The target is a regulatory protein from Actinomycetota, possibly a single domain of a longer chain. The binder is a nanobody, a single antibody domain that reaches its target mainly through three loops, CDR1, CDR2 and CDR3.

Target sequence: MVEADVHKVRTFIRKEAVVRLPINTQNMQFIVATLPEAVIDFESKQPRIDSDGQPISAVGLIALGADGAEILSVKVAGQPKGLTQGSLVKVTGLLATTWQMGDRHGVSFRAEGIEPLNPPRTASAA

Starting nanobody: QVQLVESGGGLVQPGGSLRLSCAASGSIPIINVRGWYRQAPGKQRELVAHILTNGLTIYADSVKGRFTISRDNAKNTVYLQMNSLKPEDTAVYYCNEYGVRFRGGVISLADSTDSWGQGTQVTVSS

Predicted starting complex, target first:
């Protein structure tokens, strides 16, 4: 096996640590922190494409739960429309995936959908 | 770092009103969620209300119509007006600020803050 295909080597070494964890969002609310942006592969400078040929967008979301808030970068196929910074969204099919790459590890987030919600009318009193 | 100072708690009869204040100081992120959580004895901490930078408000169902969250940006202060108080509203009320700061390019979520006040006791009792 030669070094000419770094992606093959990295994939082969790192597959074993992937755990997929569906997230229960029934008691969570999500707020747009950053607008959808196409995920660009750094080396090729081309949009990243999922296995179905759709471009991938990343959306920064503040997740509000019973214990507090946490910022997430959530990837979704396509480009969600109608999102505005600071607005509520509904997130469907939220999935956390653990990954390991050598001695590095982390969690990535993906959703099947991110759709706008109507804001409460009291927000306009500002 | 953001520092939060709460005030306005106390003892009140059922049906009464209180106004909580939460003054913020320090380096407040441009995108932030400010709000109130509460914790009654023997219970988990729960969301009461949030207000976003753009003025959007979010309320727990148990307080809708009775509580109003607002902000005074000049004073960096968030208020919780609590009307029609019930014994079930008895709890320690915590002010919270969760902020996200963009660093450099289009999407950077590497710098977030999560600050909590010391808590203020609200007791609703005849």
């Amino acid at each position: 096996m030669v070094e000419a295909d770094v992606h093959k080597v990295r994939t082969f070494i790192r597959k074993e640590a992937v755990v997929r964890l569906p997230i229960n969002t029934q008691n969570m609310q999500f707020i747009v922190a950053t607008l959808p942006e196409a995920v660009i592969d750094f080396e090729s400078k081309q949009p990243r494409i999922d296995s179905d040929g759709q471009p991938i967008s990343a959306v920064g979301l503040i997740a509000l739960g019973a214990d507090g808030a946490e910022i997430l970068s959530v990837k979704v196929a396509g480009q969600p429309k109608g999102l505005t910074q600071g607005s509520l969204v509904k997130v469907t099919g939220l999935l956390a995936t653990t990954w390991q790459m050598g001695d590095r590890h982390g969690v990535s987030f993906r959703a099947e959908g991110i759709e706008p919600l109507n804001p409460p009318r009291t927000a306009s009193a500002a | 770092q953001v520092q939060l100072v709460e005030s306005g708690g106390g003892l009140v009869q059922p049906g009464g009103s209180l106004r909580l204040s939460c003054a913020a100081s320090g380096s407040i992120p441009i995108i932030n969620v400010r709000g109130w959580y509460r914790q009654a004895p023997g219970k988990q901490r729960e969301l009461v209300a949030h207000i976003l930078t753009n003025g959007l408000t979010i309320y727990a169902d148990s307080v809708k119509g009775r509580f109003t969250i607002s902000r005074d940006n000049a004073k960096n202060t968030v208020y919780l007006q609590m009307n029609s108080l019930k014994p079930e509203d008895t709890a320690v009320y915590y002010c919270n600020e969760y902020g996200v700061r963009f660093r450099g390019g289009v999407i950077s979520l590497a710098d977030s803050t999560d600050s909590w006040g010391q808590g203020t006791q609200v007791t609703v009792s005849s």

Residue numbers count straight along each chain, so the nanobody's do not follow an antibody numbering scheme. Structures and outcomes alike are computed; no experiment stands behind them.

The site on the target is a largely greasy face of β-strands, with Ile31, Ala33, Ile62, Leu64, Ala69 and Ile71 at its heart. Polar and charged groups interrupt it, including Gln29, Asp67 and Glu70, and loops carrying Gln85, Leu88 and Arg121 border it. In the starting model, the nanobody's Val33 (CDR1) and Val100 (CDR3) sit on the greasy strands. Tyr98 (CDR3) lies across Ile62, Ala69, Glu70 and Ile71, and its side chain hydrogen-bonds to the backbone of Ile71. Ile58 (CDR2) covers Gln29, while framework Arg45 bonds through its side chain to the backbone of Asp67.

Each variant below changes the best design so far, called the template.

## Trial 1: Val33Thr and Gly55Val

Val33Thr in CDR1 is paired with Gly55Val in CDR2. The variant comes out behind in the prediction, and the template stays. Val33 packs against the target's Ile62 and Leu64, while Gly55 only grazes Ala123. The variant's modelled placement is too uncertain to read new contacts. Threonine is close to valine in size but brings a hydroxyl to a greasy patch, which may be part of the problem; the pair cannot be separated.

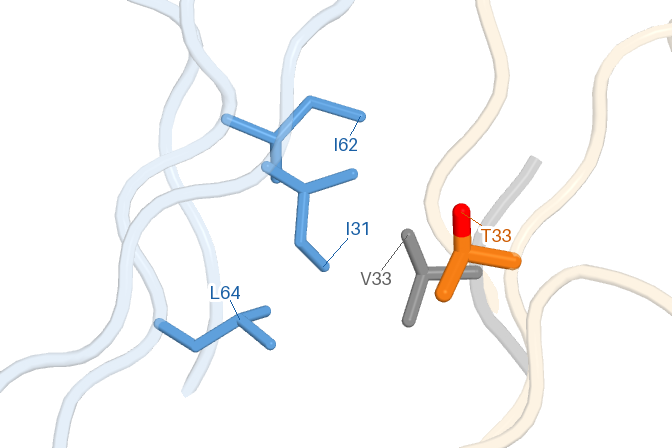
Val33Thr beside the target's Ile31, Ile62 and Leu64, with the old side chain gray, the new one orange and target residues blue. In every panel, a dashed line is a polar contact in that particular model; some don't hold up in repeat predictions, and the text doesn't count them.

## Trial 2: Ile31Lys and Val33Phe

Both changes are in CDR1: Ile31Lys and Val33Phe. The modelled interaction gets weaker, so the template is kept. Ile31 rests on the target's Gln85, and Val33 on Ile62 and Leu64. No trustworthy contacts emerge for the replacements. A plausible reading is that lysine's charge gives up greasy packing while phenylalanine is too large for valine's place, though either change could be responsible.

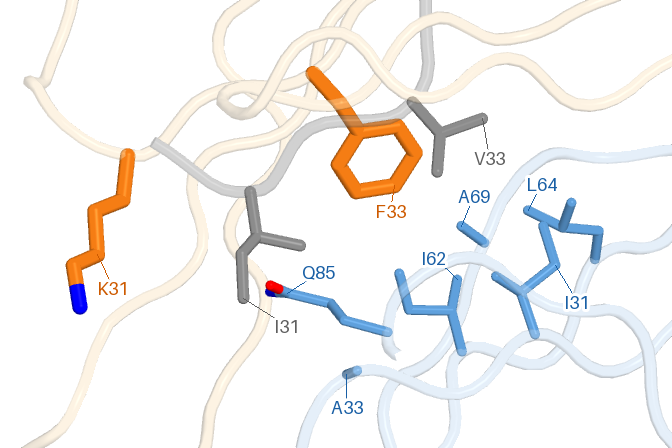
Ile31Lys and Val33Phe near the target's Ile31, Ala33, Ile62, Leu64, Ala69 and Gln85.

## Trial 3: Thr57Trp, Ile58Phe and Tyr98Arg

Here Thr57Trp and Ile58Phe alter CDR2, and Tyr98Arg alters CDR3. This is a poorer predicted binder, and the template is unchanged. Thr57 has no lasting contact with the target, Ile58 covers Gln29, and Tyr98 spans Ile62, Ala69, Glu70 and Ile71. The model does not settle on a replacement for those contacts. Arginine could in principle attract Glu70, but it would also put a charge among greasy neighbours, a likely cost that remains tangled with the two CDR2 changes.

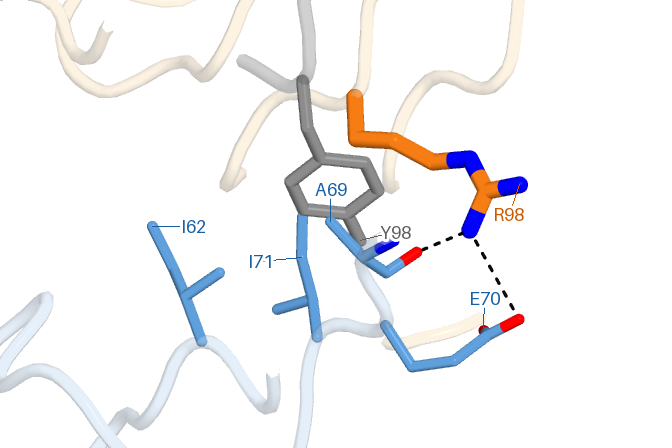
Tyr98Arg against the target's Ile62, Ala69, Glu70 and Ile71.

## Trial 4: Leu52Ala, Tyr98Trp and Asp114Ala

Leu52Ala in CDR2 joins Tyr98Trp and Asp114Ala in CDR3. The modelled interface deteriorates, and the template holds. Leu52 packs on the target's Ile31, so alanine offers less surface there. Tyr98 has its broad contact and its hydrogen bond; tryptophan is also aromatic, but bulkier. Asp114 has no steady partner on the target. With the variant's pose unresolved, the loss may come from the smaller residue, the larger one or the missing charge.

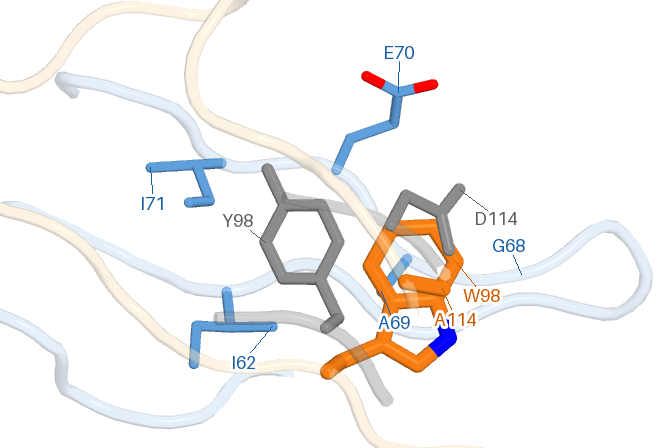
Tyr98Trp and Asp114Ala near the target's Ile62, Gly68, Ala69, Glu70 and Ile71.

## Trial 5: Gly55Arg, Thr57Val and Ile58Val

Three CDR2 residues change at once: Gly55Arg, Thr57Val and Ile58Val. The prediction ranks this variant behind the template, which carries on. Gly55 skims Ala123, Thr57 makes no steady contact, and Ile58 sits on Gln29. Where the new side chains settle is unclear. Valine is slightly shorter than isoleucine and may fill position 58 less well, but arginine's bulk and charge at position 55 are an equally reasonable suspect.

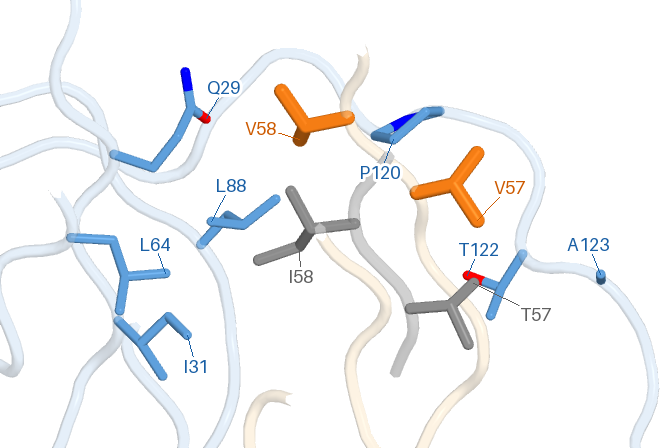
Thr57Val and Ile58Val near the target's Gln29, Ile31, Leu64, Leu88, Pro120, Thr122 and Ala123.

## Trial 6: Val106Ser

A single CDR3 change, Val106Ser, is tested. The variant comes out ahead in the prediction and becomes the template. Val106 has no steady contact with the target, whereas Ser106 lightly touches Glu37. A small polar side chain may suit that charged neighbour better than a greasy one. The contact is slight, however, and the nanobody's His50 loses its packing on Leu64, so the contacts explain the gain only in part.

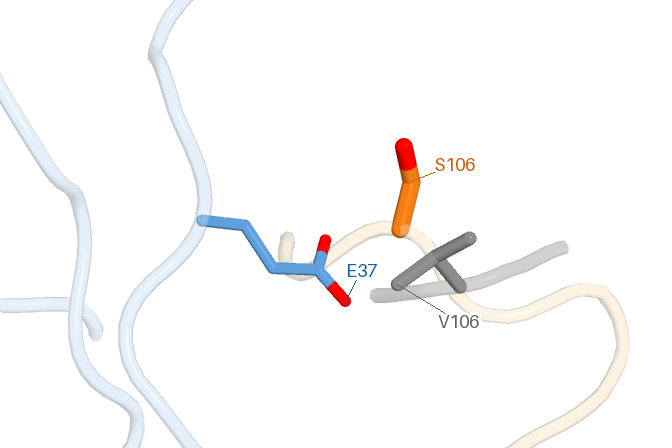
Val106Ser beside the target's Glu37.

## Trial 7: Leu56Gly and Gly105Arg

Leu56Gly in CDR2 is combined with Gly105Arg in CDR3. This is a better predicted binder, and both changes are carried forward. Leu56 gives up its packing on the target's Leu88, and Gly105 its faint touch on Glu37; neither replacement makes a steady contact. Instead, the nanobody's Leu47 and His50 now pack on Leu64. Removing the bulky Leu56 may let the nanobody settle more closely elsewhere, but the pair alone cannot show which change helps.

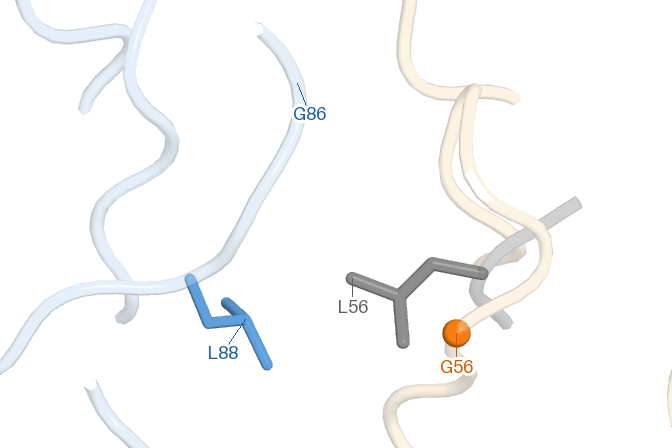
Leu56Gly near the target's Gly86 and Leu88.

## Trial 8: Ile58Ala

Ile58Ala is made alone in CDR2. The modelled interaction becomes far weaker, and the template is retained. Ile58 now packs on both Gln29 and Leu88 of the target. Alanine removes most of that side chain, and the model no longer gives a dependable view of the interface. The likely reason is lost greasy surface.

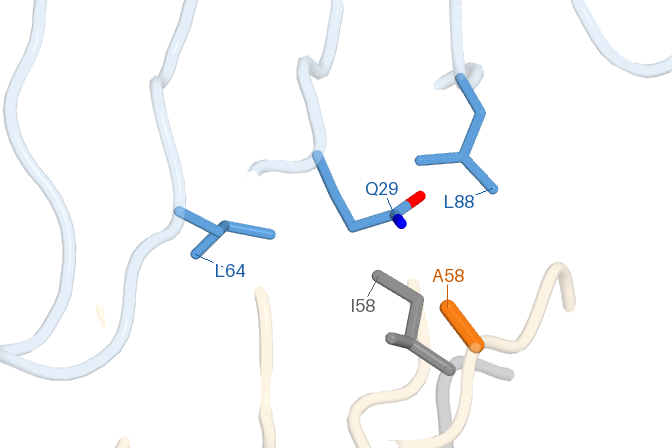
Ile58Ala among the target's Gln29, Leu64 and Leu88.

## Trial 9: Tyr98Phe, Ile107Ala and Ser112Thr

All three changes lie in CDR3: Tyr98Phe, Ile107Ala and Ser112Thr. The modelled interface improves, and the trio enters the template. Phe98 keeps the packing on Ile62, Ala69 and Glu70 but loses tyrosine's hydrogen bond to the backbone of Ile71. Thr112 picks up packing on Ile71, while Ala107 retains only a light touch on Thr34, where Ile107 had packed. Phenylalanine's ring seems sufficient for the greasy part of the patch, though the gain belongs to the set, not to any one change.

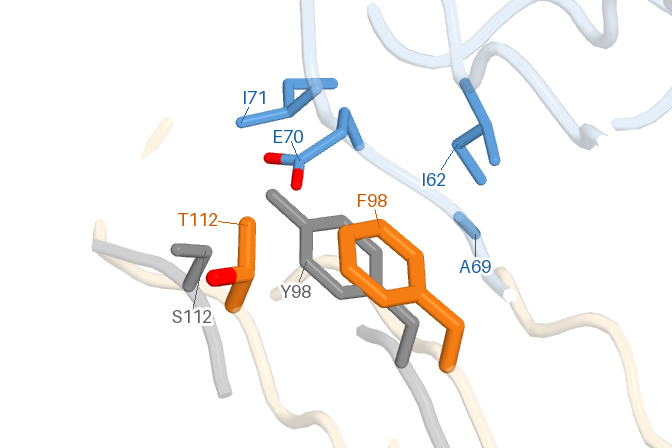
Tyr98Phe and Ser112Thr around the target's Ile62, Ala69, Glu70 and Ile71.

## Trial 10: Ile31Leu, Phe98Leu and Val100Ile

Ile31Leu in CDR1 comes with Phe98Leu and Val100Ile in CDR3. The variant falls far behind in the prediction, leaving the template as it was. Ile31 packs on Gln85 and Gly86, Phe98 on Ile62, Ala69 and Glu70, and Val100 on Ala33 and Ile62. None of these contacts can be traced reliably in the variant. Leucine is greasy but lacks phenylalanine's flat ring, a possible contributor among three simultaneous changes.

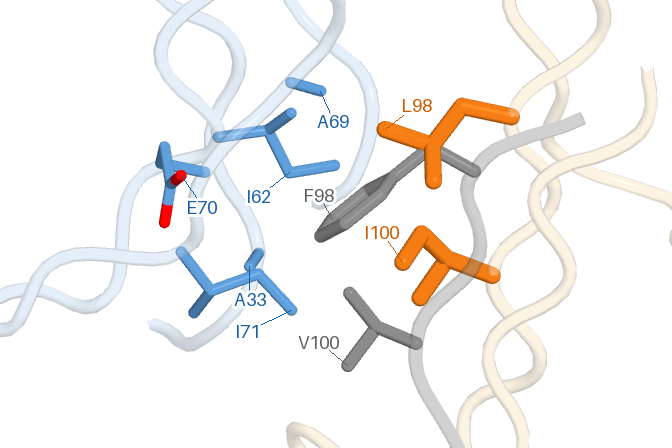
Phe98Leu and Val100Ile near the target's Ala33, Ile62, Ala69, Glu70 and Ile71.

## Trial 11: Gly56Leu

Gly56Leu restores the original CDR2 leucine within the current template. It is a poorer predicted binder, so glycine stays. Gly56 has no steady contact; Leu56 packs on the target's Arg121. An added contact therefore accompanies a worse result, perhaps because leucine's bulk is awkward here. This isolates a preference for glycine at position 56 in the present design.

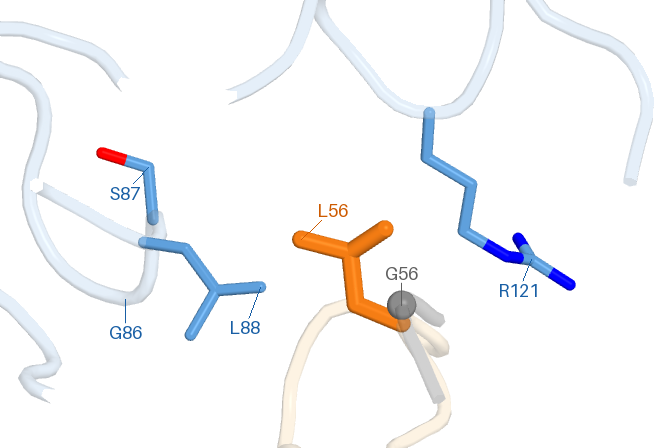
Gly56Leu near the target's Gly86, Ser87, Leu88 and Arg121.

## Trial 12: Val33Leu and Val100Ile

Val33Leu in CDR1 and Val100Ile in CDR3 each enlarge a greasy side chain. The modelled interface deteriorates sharply, and neither change is kept. Residue 33 moves from Leu64 to Ile31, while residue 100 keeps Ile62 but exchanges Ala33 for Ile71. Elsewhere, Ile31 loses Gly86, Tyr37 loses Asp67 and Leu52 loses Leu88. The extra bulk may disturb the fit beyond the two altered positions.

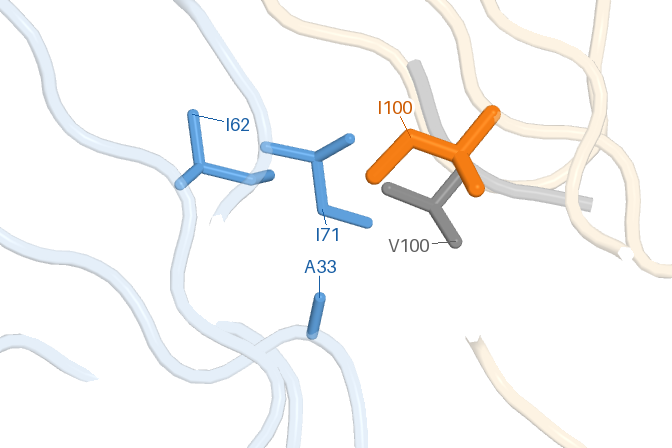
Val100Ile beside the target's Ala33, Ile62 and Ile71.

## Trial 13: Asp114Asn

Asp114Asn, in CDR3, swaps a charged side chain for a neutral one of similar size. The modelled interaction gets weaker, and the template keeps aspartate. Asp114 makes only a marginal contact with Ala69, which Asn114 loses. The missing negative charge may matter, but so small a contact does not explain how.

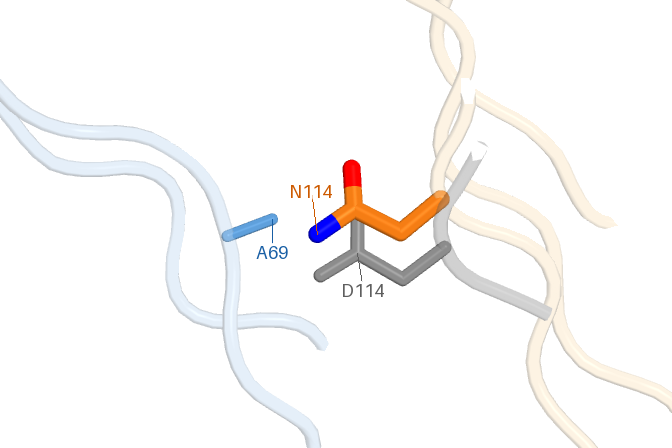
Asp114Asn near the target's Ala69.

## Trial 14: Val100Ile

Val100Ile is now tried by itself. It comes out behind in the prediction, and valine remains. Both side chains pack on Ala33 and Ile62, so the direct contacts look alike. The nanobody's Tyr37, however, loses its packing on Asp67. Isoleucine's added size may be slightly too much for this spot.

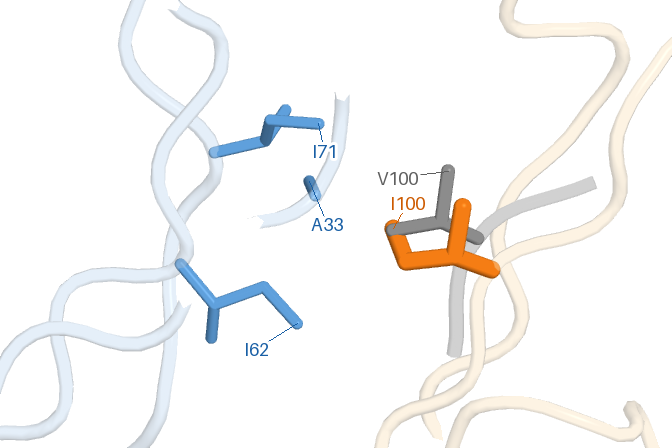
Val100Ile by itself, near the target's Ala33, Ile62 and Ile71.

## Trial 15: Val33Leu

Val33Leu is likewise tested without a companion. It is a far poorer predicted binder, and the template stands. Leu33 touches more of the target than Val33 does, adding Ile31 and Ile62 to Leu64, yet the nanobody's Ile31 loses Gly86. Greater bulk may cost more in fit than it earns in contact.

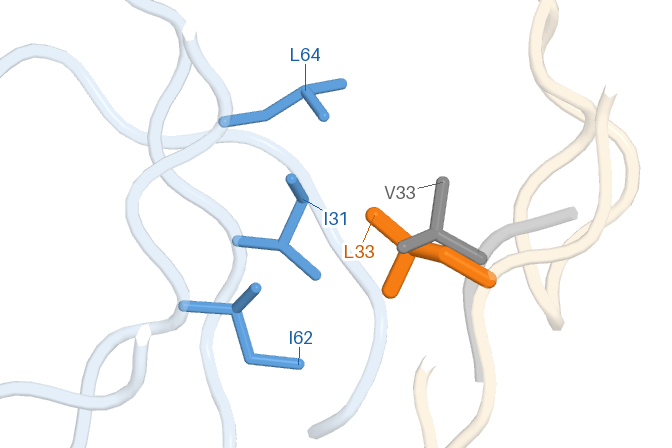
Val33Leu against the target's Ile31, Ile62 and Leu64.

## The final design

The best design is the template formed in trial 9. It carries Leu56Gly, Tyr98Phe, Gly105Arg, Val106Ser, Ile107Ala and Ser112Thr, and is predicted to be far better than the start, with moderate confidence in its modelled interface.

Final nanobody: QVQLVESGGGLVQPGGSLRLSCAASGSIPIINVRGWYRQAPGKQRELVAHILTNGGTIYADSVKGRFTISRDNAKNTVYLQMNSLKPEDTAVYYCNEFGVRFRGRSASLADTTDSWGQGTQVTVSS

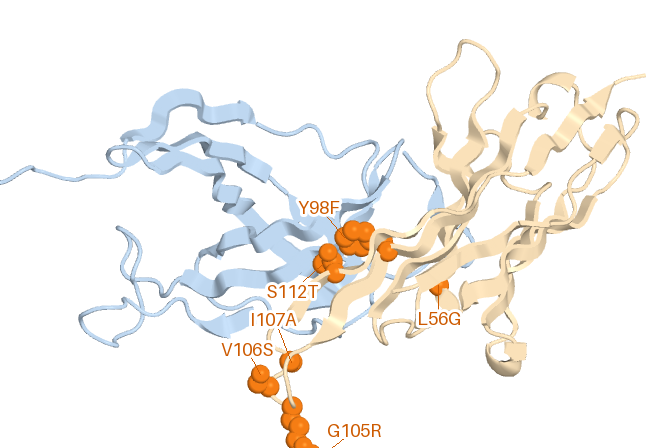
The whole final complex, with the target pale blue, the nanobody pale orange and the side chains that differ from the start shown as orange spheres.

## What this target wants from a binder

The predictions favor compact greasy side chains against the strands. Valine is the best choice tried at positions 33 and 100: leucine alone at 33 is far worse, and isoleucine alone at 100 is worse. Position 58 wants isoleucine's full side chain, since alanine alone is far worse; valine and phenylalanine also fail there, but only in company.

At position 98, an aromatic ring suits Ile62, Ala69 and Glu70. Phenylalanine belongs to a successful set, while arginine, tryptophan and leucine appear only in unsuccessful ones, so its exact advantage is unproven. Around the edge, glycine is favored over leucine at 56, serine over valine at 106, and aspartate over asparagine at 114. The value of Arg105, Ala107 and Thr112 remains uncertain individually.

The framework contributes too: Arg45 meets Asp67 with a side-chain hydrogen bond to its backbone, and Leu47 packs on Leu64 and Ala66. The main things to avoid are extra bulk at 33, 56 and 100, and a trimmed side chain at 58. More contact is not automatically better: leucine at 33 or 56 gains contacts and still loses ground in the prediction.